Biochemist: The target is 50S ribosomal protein L7 from Bacillota, and the binder is a nanobody. Both chains are numbered straight through from their first residue.

Target sequence: MNQFVDVSKVIGMKQTLKAVKEGKALKVILAEDTDESIKKSIVECCDSHQITVERVETKVGLGKAGGIDRAAAVIAIIK

Starting nanobody: EVQLVESGGGLVQAGGSLRLSCAASGSTRRNFINRWYRQAPGKQRELVASIESDGSTEYVDSVKGRFTISRDNAENTLYLQMNSLKPEDTAVYYCWDLTISPRLRAYWGQGTQVTVSS

The predicted pose of the binder on its target:
């Protein structure tokens, strides 16, 4: 009766940028309360690689969604 | 916690139409991507149609112009309108839901059989 699977993902700016540049990212999720310079870097990289960026309100919420015990600024979902 | 239940499958003659539904139940959730997959006997499961949070859609070439994916967020239901059905569309159809809240997870429905007779 398993109706779900864990989603392959990477967490953090460095890993997200690497995944996007390597063509491994399906979608990127960015927390709005993240530092503006980090958000700018993520958005610019994703735009240049035609990757959609989803926004969520908080790093705390994104960390929870990612299954970790801390805030996360950005997560990339891997193909 | 999240359960996806497909309905609307059945036996139909070639050229006919069916509308599949996928009702999602469970706790509060936020969807990113919804998809329909299908698996024909002896074949691997394949993507049929995808709809993103912004409403943009994609289709496998073999169904373009015949199938339409849609979503009713108020009713938490995903649809696949299938027109001009062909015997090669015969398969078990699965809905697939990628959610972020409460956890980032991909969910599968149990599937609904579509059989298209010549």
């Amino acid at each position: 009766m398993n109706q779900f699977v864990d989603v392959s993902k990477v967490i953090g700016m460095k890993q997200t940028l690497k995944a996007v540049k390597e063509g491994k990212a399906l979608k990127v999720i960015l927390a709005e309360d993240t530092d503006e310079s980090i958000k700018k870097s993520i958005v610019e990289c994703c735009d240049s690689h035609q990757i959609t960026v989803e926004r969520v309100e908080t790093k705390v919420g994104l960390g929870k969604a990612g299954g970790i015990d801390r805030a996360a600024a950005v997560i990339a979902i891997i193909k | 916690e999240v359960q996806l239940v497909e309905s609307g499958g059945g036996l139909v003659q070639a050229g006919g139409s069916l509308r599949l539904s996928c009702a999602a139940s469970g706790s509060t959730r936020r969807n990113f991507i919804n998809r329909w997959y299908r698996q024909a006997p002896g074949k691997q499961r394949e993507l049929v149609a995808s709809i993103e949070s912004d409403g943009s859609t994609e289709y496998v070439d073999s169904v373009k112009g015949r199938f339409t994916i849609s979503r009713d967020n108020a009713e938490n239901t995903l649809y696949l309108q299938m027109n001009s059905l062909k015997p090669e569309d015969t398969a078990v159809y699965y809905c697939w839901d990628l959610t972020i809240s409460p956890r980032l997870r991909a969910y599968w429905g149990q599937g609904t059989q579509v059989t298209v007779s010549s």

Structural biologist: Every structure and every binding effect we discuss is computed; none of it has been measured.

Biochemist: Round one makes two replacements in CDR3, A106S and Y107H. How does the pair fare?

Structural biologist: It is predicted to be harmful, by a wide margin, so the starting design remains the working design. Before the change, Ala106 pairs backbone to backbone with the target's Val5, and Tyr107 lies against the target's Phe4. Afterwards the model no longer places the nanobody reliably, so the new contacts can't be read. One possible reason is that histidine offers Phe4 a smaller, more polar ring than tyrosine does.

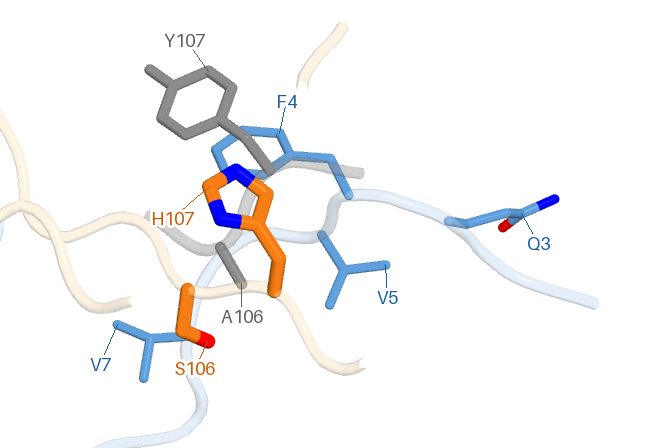
Close-up of A106S and Y107H near target residues Gln3, Phe4, Val5 and Val7, with the old side chains in gray, the new ones in orange and the target's residues in blue. Here and below, any dashes link polar atoms that lie close in one sampled model; the discussion ignores those that don't recur across predictions.

Biochemist: Round two stays in CDR3, with P102D and R103L.

Structural biologist: Computed binding goes down sharply, and neither replacement is kept. Pro102 has only slight contact with the target's Lys64 and Ala65, while Arg103 rests on Gly67. With both changed, no dependable placement emerges. Perhaps leucine is too short to replace arginine's long side chain over Gly67, but the round can't separate the two edits.

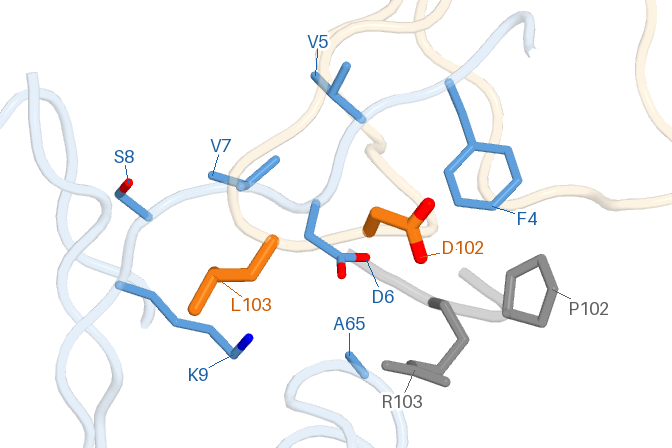
Close-up of P102D and R103L laid onto the earlier design's pose, with target residues including Phe4, Val7, Lys9 and Ala65.

Biochemist: Round three combines S56R in CDR2 with L104I in CDR3.

Structural biologist: This pair is predicted to be beneficial, and both replacements enter the working design. Ser56 has no steady contact with the target; Arg56 lies along Gln50 and its side chain hydrogen-bonds to that residue's backbone. At 104, leucine already sits among Ile29, Ala65, Ile75 and Ile77. Isoleucine keeps those neighbours and the backbone pairing with Ala65, and adds Val7. Some contacts from Phe32 to Glu54 and from Ile33 to Lys27 disappear. The likely reason for the gain is a better filled greasy pocket, though Arg56 may contribute as much.

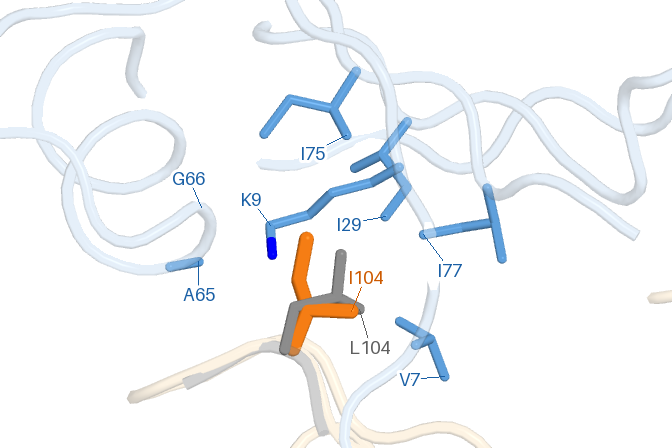
Close-up of L104I among target residues Val7, Ile29, Ala65, Ile75 and Ile77.

Biochemist: Round four pairs R30E in CDR1 with L98W in CDR3.

Structural biologist: A large predicted loss, so the working design is unchanged. Arg30 has no lasting contact at this stage, whereas Leu98 sits against the target's Val7. The altered nanobody has no trustworthy pose. Tryptophan is much bulkier than leucine and may not fit beside Val7, but the Glu30 change can't be ruled out as the cause.

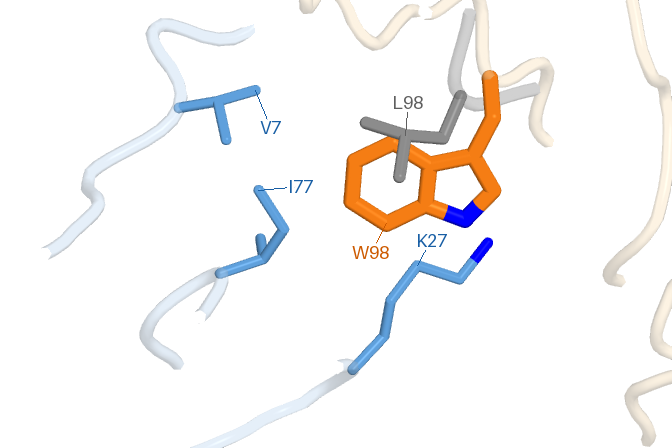
Close-up of L98W near target residues Val7, Lys27 and Ile77.

Biochemist: Round five has R35F in CDR1 and R103W in CDR3.

Structural biologist: The pair is predicted to be strongly deleterious and is dropped. Arg35 lies against the target's Leu26, and Arg103 covers Ala65 and Gly67. Once both become large aromatics, the model can't settle on an arrangement. The old contacts alone don't say which replacement does the damage.

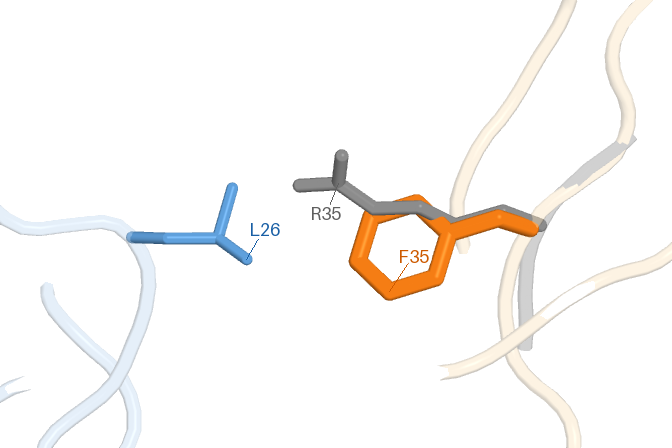
Close-up of R35F laid onto the earlier design's pose, beside target residue Leu26.

Biochemist: In round six, two CDR3 residues become tyrosine: I100Y and P102Y.

Structural biologist: Computed binding goes down, though less drastically than in round five, and the working design stands. Ile100 touches Ile29 and Glu54. Tyr100 holds both and gains Val56, while residue 102 keeps the same faint contact with Lys64 and Ala65. So the contact list looks slightly richer, and it doesn't explain the loss.

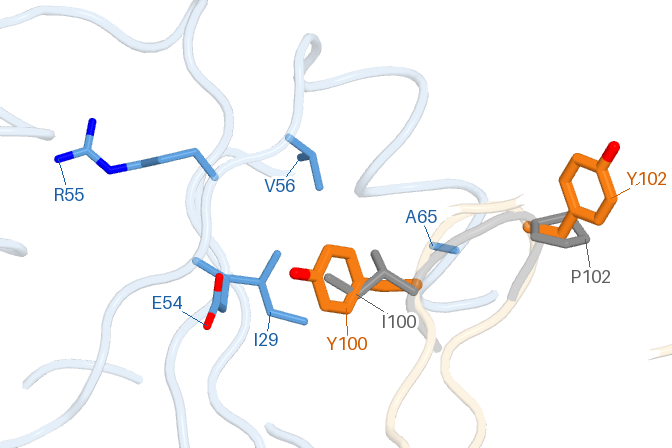
Close-up of I100Y and P102Y near target residues Ile29, Glu54, Val56 and Ala65.

Biochemist: Round seven introduces two lysines, R56K in CDR2 and Y107K in CDR3.

Structural biologist: The prediction is a heavy loss, and neither lysine is carried forward. Arg56 has its hydrogen bond to the backbone of Gln50, and Tyr107 covers Gln3 and Phe4. With the lysines in place, the predicted complex is too uncertain to interpret. Lysine has no aromatic ring to set against Phe4, which may be part of the problem.

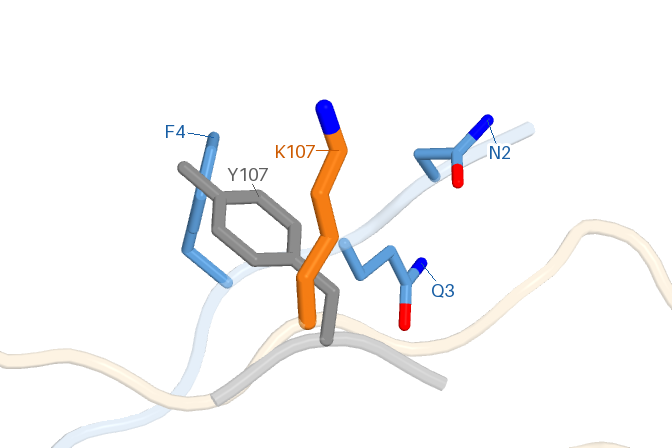
Close-up of Y107K near target residues Asn2, Gln3 and Phe4.

Biochemist: Round eight places L98K and A106Y in CDR3.

Structural biologist: Again the pair is predicted to be very harmful, and the working design doesn't change. Leu98 has its greasy contact with Val7, and Ala106 its backbone pairing with Val5. Neither can be confirmed afterwards, because the model finds no reliable pose. A charged lysine is probably a poor partner for Val7; how much Tyr106 adds is unknown.

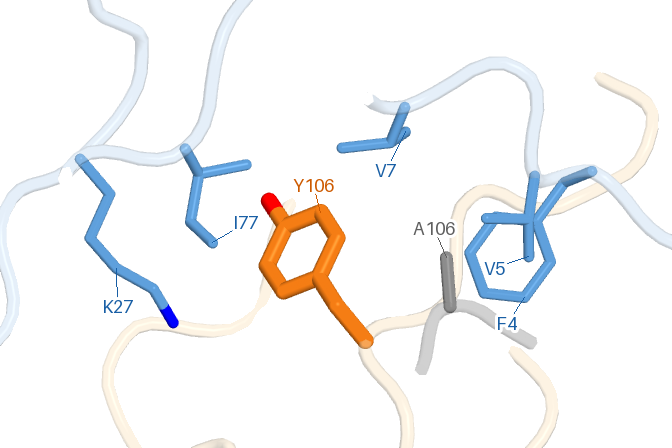
Close-up of A106Y near target residues Phe4, Val5, Val7, Lys27 and Ile77.

Biochemist: Round nine couples S53T in CDR2 with I100R in CDR3.

Structural biologist: Computed binding falls a long way, so both are left out. Ser53 only grazes Thr52 and Glu54, while Ile100 makes firmer contact with Ile29 and Glu54. The variant's placement can't be trusted. A plausible reason is that arginine puts a charge where isoleucine meets Ile29, and Glu54 close by doesn't appear to compensate.

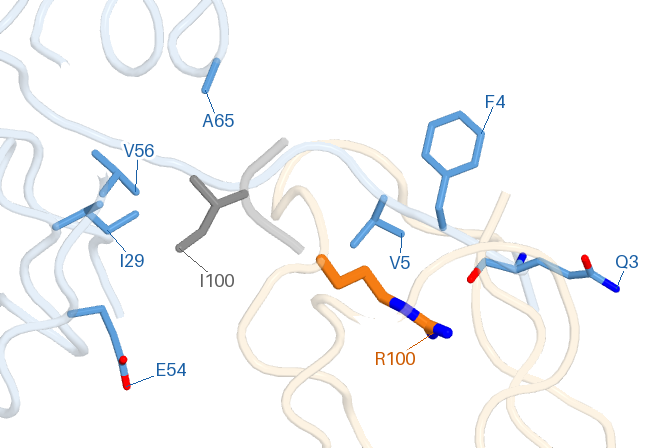
Close-up of I100R laid onto the earlier design's pose, near target residues Ile29, Glu54, Val56 and Ala65.

Biochemist: Round ten tests R35W in CDR1 with Y107D in CDR3.

Structural biologist: The combination is predicted to be deleterious, to a moderate degree, and isn't adopted. Trp35 retains Leu26 and adds Lys27. Asp107, by contrast, has only a weak hold on Gln3 and Phe4, where tyrosine had a firm one. A new hydrogen bond from the backbone of the binder's Val2 to the target's Asn2 doesn't make up the difference. The loss may stem from giving up tyrosine's broad ring over Phe4.

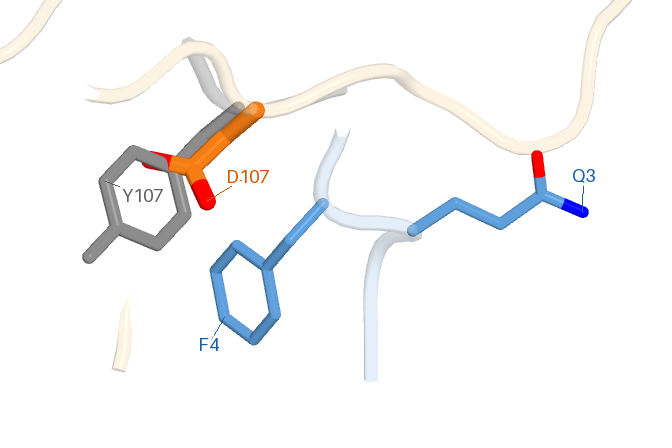
Close-up of Y107D near target residues Gln3 and Phe4.

Biochemist: Round eleven changes I100V and R105I, both in CDR3.

Structural biologist: There is a predicted loss, and the working design keeps Ile100 and Arg105. Val100 still meets Ile29 but lets go of Glu54. Ile105 stays on Phe4, just as arginine does, and the binder's Gln110 gains a hydrogen bond to the backbone of Met1. Valine is one carbon shorter than isoleucine, which could account for the thinner contact at 100.

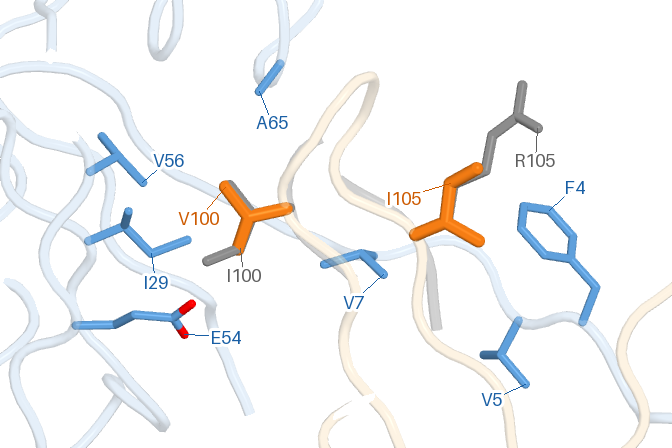
Close-up of I100V and R105I near target residues Phe4, Val5, Ile29, Glu54 and Val56.

Biochemist: Round twelve is R103D with Y107S, again in CDR3.

Structural biologist: It is predicted to be harmful, and neither replacement is kept. Arg103 covers Ala65 and Gly67; Asp103 manages only a light touch on Lys64 and Ala65. Ser107 still reaches Phe4 but no longer Gln3. The backbones of the binder's Val2 and Leu4 each gain a hydrogen bond to Asn2, without rescuing the result. Both new side chains are smaller, which fits the reduced contact.

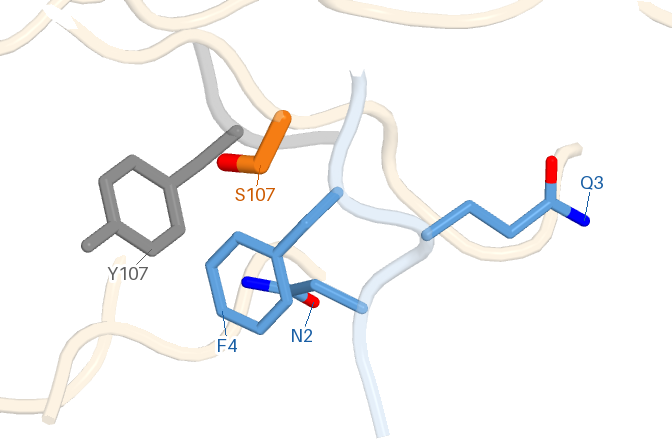
Close-up of Y107S near target residues Asn2, Gln3 and Phe4.

Biochemist: Round thirteen pairs F32L in CDR1 with E52D in CDR2.

Structural biologist: Here there is a predicted gain, and both replacements join the working design. Phe32 has little more than a brush with Lys27, whereas Leu32 settles against Ile29 and Glu54. Asp52 gives up glutamate's hydrogen bond to Thr52 and is left with light contact to Lys27 and Thr52. Around them, Arg30 forms a salt bridge with Glu54 and Ile33 reaches Leu26, while Arg35 loses Leu26 and Ile104 loses Val7. Leucine's smaller side chain may simply fit better here, but the two edits aren't tested apart.

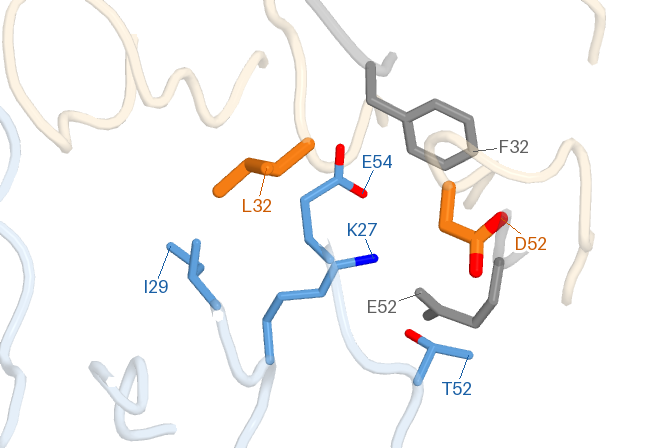
Close-up of F32L and E52D near target residues Lys27, Ile29, Thr52 and Glu54.

Biochemist: Round fourteen makes R30I in CDR1 and P102D in CDR3.

Structural biologist: The pair is predicted to be helpful, and both are carried forward. That is surprising at first sight: Arg30 has a salt bridge with Glu54 and a hydrogen bond to the backbone of Arg55, and Ile30 keeps only the contact with Glu54. Asp102 touches Lys64 and Ala65 as lightly as proline did. Elsewhere, the backbone of Leu32 gains a hydrogen bond to Lys27, and Asp52 forms a salt bridge with that same lysine. Those new links to Lys27 may outweigh what Arg30 gives up.

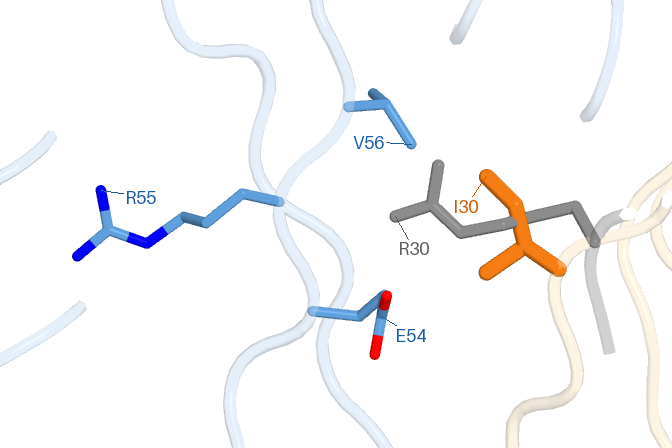
Close-up of R30I near target residues Glu54, Arg55 and Val56.

Biochemist: Round fifteen turns two isoleucines into leucines, I33L in CDR1 and I100L in CDR3.

Structural biologist: Computed binding drops steeply, and the isoleucines stay. Ile33 touches Leu26 and Lys27, but Leu33 has no steady partner. Ile100 sits on Ile29; Leu100 merely skims Val56 and Ala65. Ile30 also loses Glu54, Asp52 its salt bridge with Lys27, and Asp54 its hydrogen bond to Thr52. Leucine has the same number of carbons as isoleucine, so the difference probably lies in shape rather than greasiness.

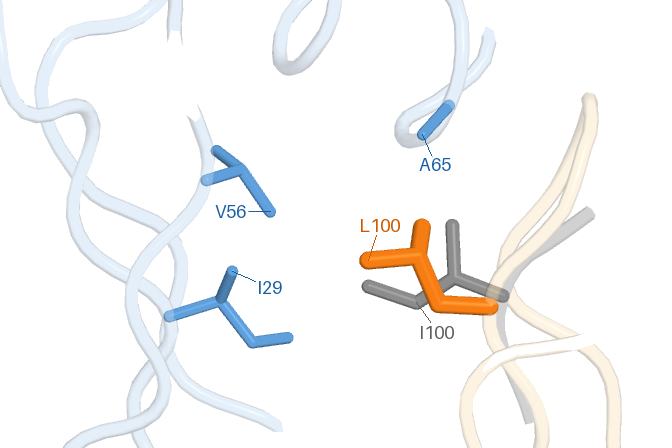
Close-up of I100L near target residues Ile29, Val56 and Ala65.

Biochemist: Round sixteen brings L32I in CDR1 and I104Y in CDR3.

Structural biologist: The pair is predicted to be severely deleterious, so the working design holds. Leu32 lies on Lys27 and Glu54, and its backbone bonds to Lys27. Ile104 occupies the cluster of Ile29, Ala65, Ile75 and Ile77. The altered complex has no well-defined pose. Tyrosine is probably too large and too polar for that cluster, though Ile32 may share the blame.

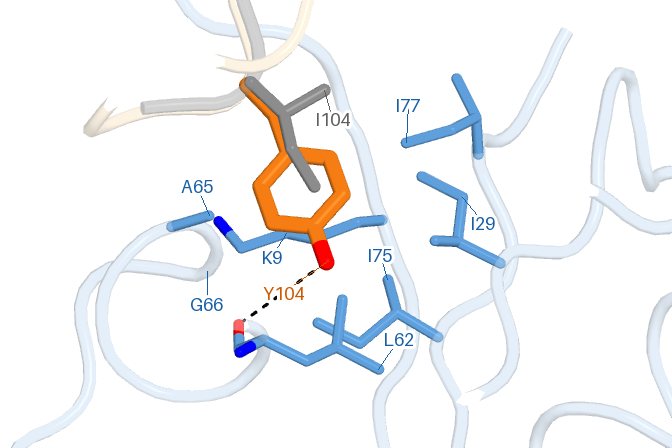
Close-up of I104Y near target residues Ile29, Ala65, Ile75 and Ile77.

Biochemist: Round seventeen combines R35D in CDR1 with R105T in CDR3.

Structural biologist: A large predicted loss, and neither is retained. Asp35 does form a salt bridge with Lys27, but it gives up Leu26. Thr105 leaves Phe4 for Val5. The whole nanobody shifts: Ile30 loses Glu54, and Leu32 loses both its contacts with Lys27, even as Ile33 gains Glu54, Tyr37 gains Leu26 and Ser50 gains a hydrogen bond to Lys27. One new salt bridge seemingly can't pay for that rearrangement.

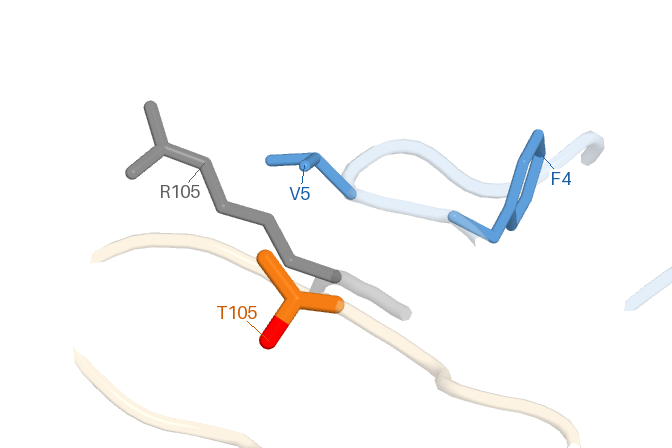
Close-up of R105T near target residues Phe4 and Val5.

Biochemist: Which design stands at the end?

Structural biologist: The one from round fourteen, carrying R30I, F32L, E52D, S56R, P102D and L104I. Its predicted binding is far better than the starting design's, and its modelled interface is confident.

Final nanobody: EVQLVESGGGLVQAGGSLRLSCAASGSTRINLINRWYRQAPGKQRELVASIDSDGRTEYVDSVKGRFTISRDNAENTLYLQMNSLKPEDTAVYYCWDLTISDRIRAYWGQGTQVTVSS

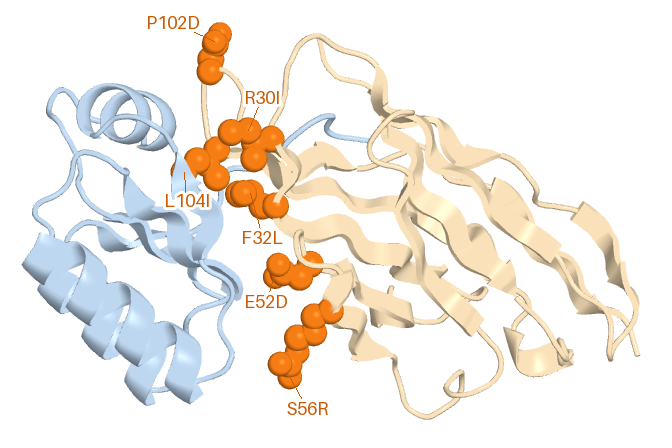
The whole final complex, with the target in pale blue, the binder in pale orange and the side chains that differ from the start as orange spheres.

Biochemist: What, then, does this target want from a binder?

Structural biologist: The predictions favor a greasy centre. Ile104 fills the cluster of Ile29, Ala65, Ile75 and Ile77, Ile100 covers Ile29, and Leu98 sits on Ile77. These positions want mid-sized aliphatic side chains. Every round that puts tyrosine, arginine, valine or leucine at 100, tryptophan or lysine at 98, or tyrosine at 104 is a predicted loss.

Next to it, Leu32 and Ile33 work around Leu26, Lys27 and Glu54, and their exact shape seems to matter. Asp52 supplies a negative charge for Lys27, while Ser53 and Asp54 add hydrogen bonds. Arg35 is best left alone, since phenylalanine, tryptophan and aspartate all come with losses.

At the edge formed by Gln3, Phe4 and Val5, Tyr107 and Arg105 cover Phe4, while Ala106 and Trp108 pair through their backbones. Histidine, lysine, aspartate and serine at 107 all accompany losses, so a large aromatic looks preferable there. Arg103, over Ala65 and Gly67, also appears worth keeping.

Biochemist: And what remains uncertain?

Structural biologist: Every round changes two residues, so no single replacement is proven responsible. Asp102 appears in both a losing pair and a winning one, so its partner matters. Arg56 arrives with a gain but isn't among the final design's main contacts, which leaves its value open. The predictions favor avoiding charge or excess bulk in the greasy centre, and they warn against counting contacts: Tyr100 adds one and still loses, while Ile30 gives up a salt bridge in a pair that gains.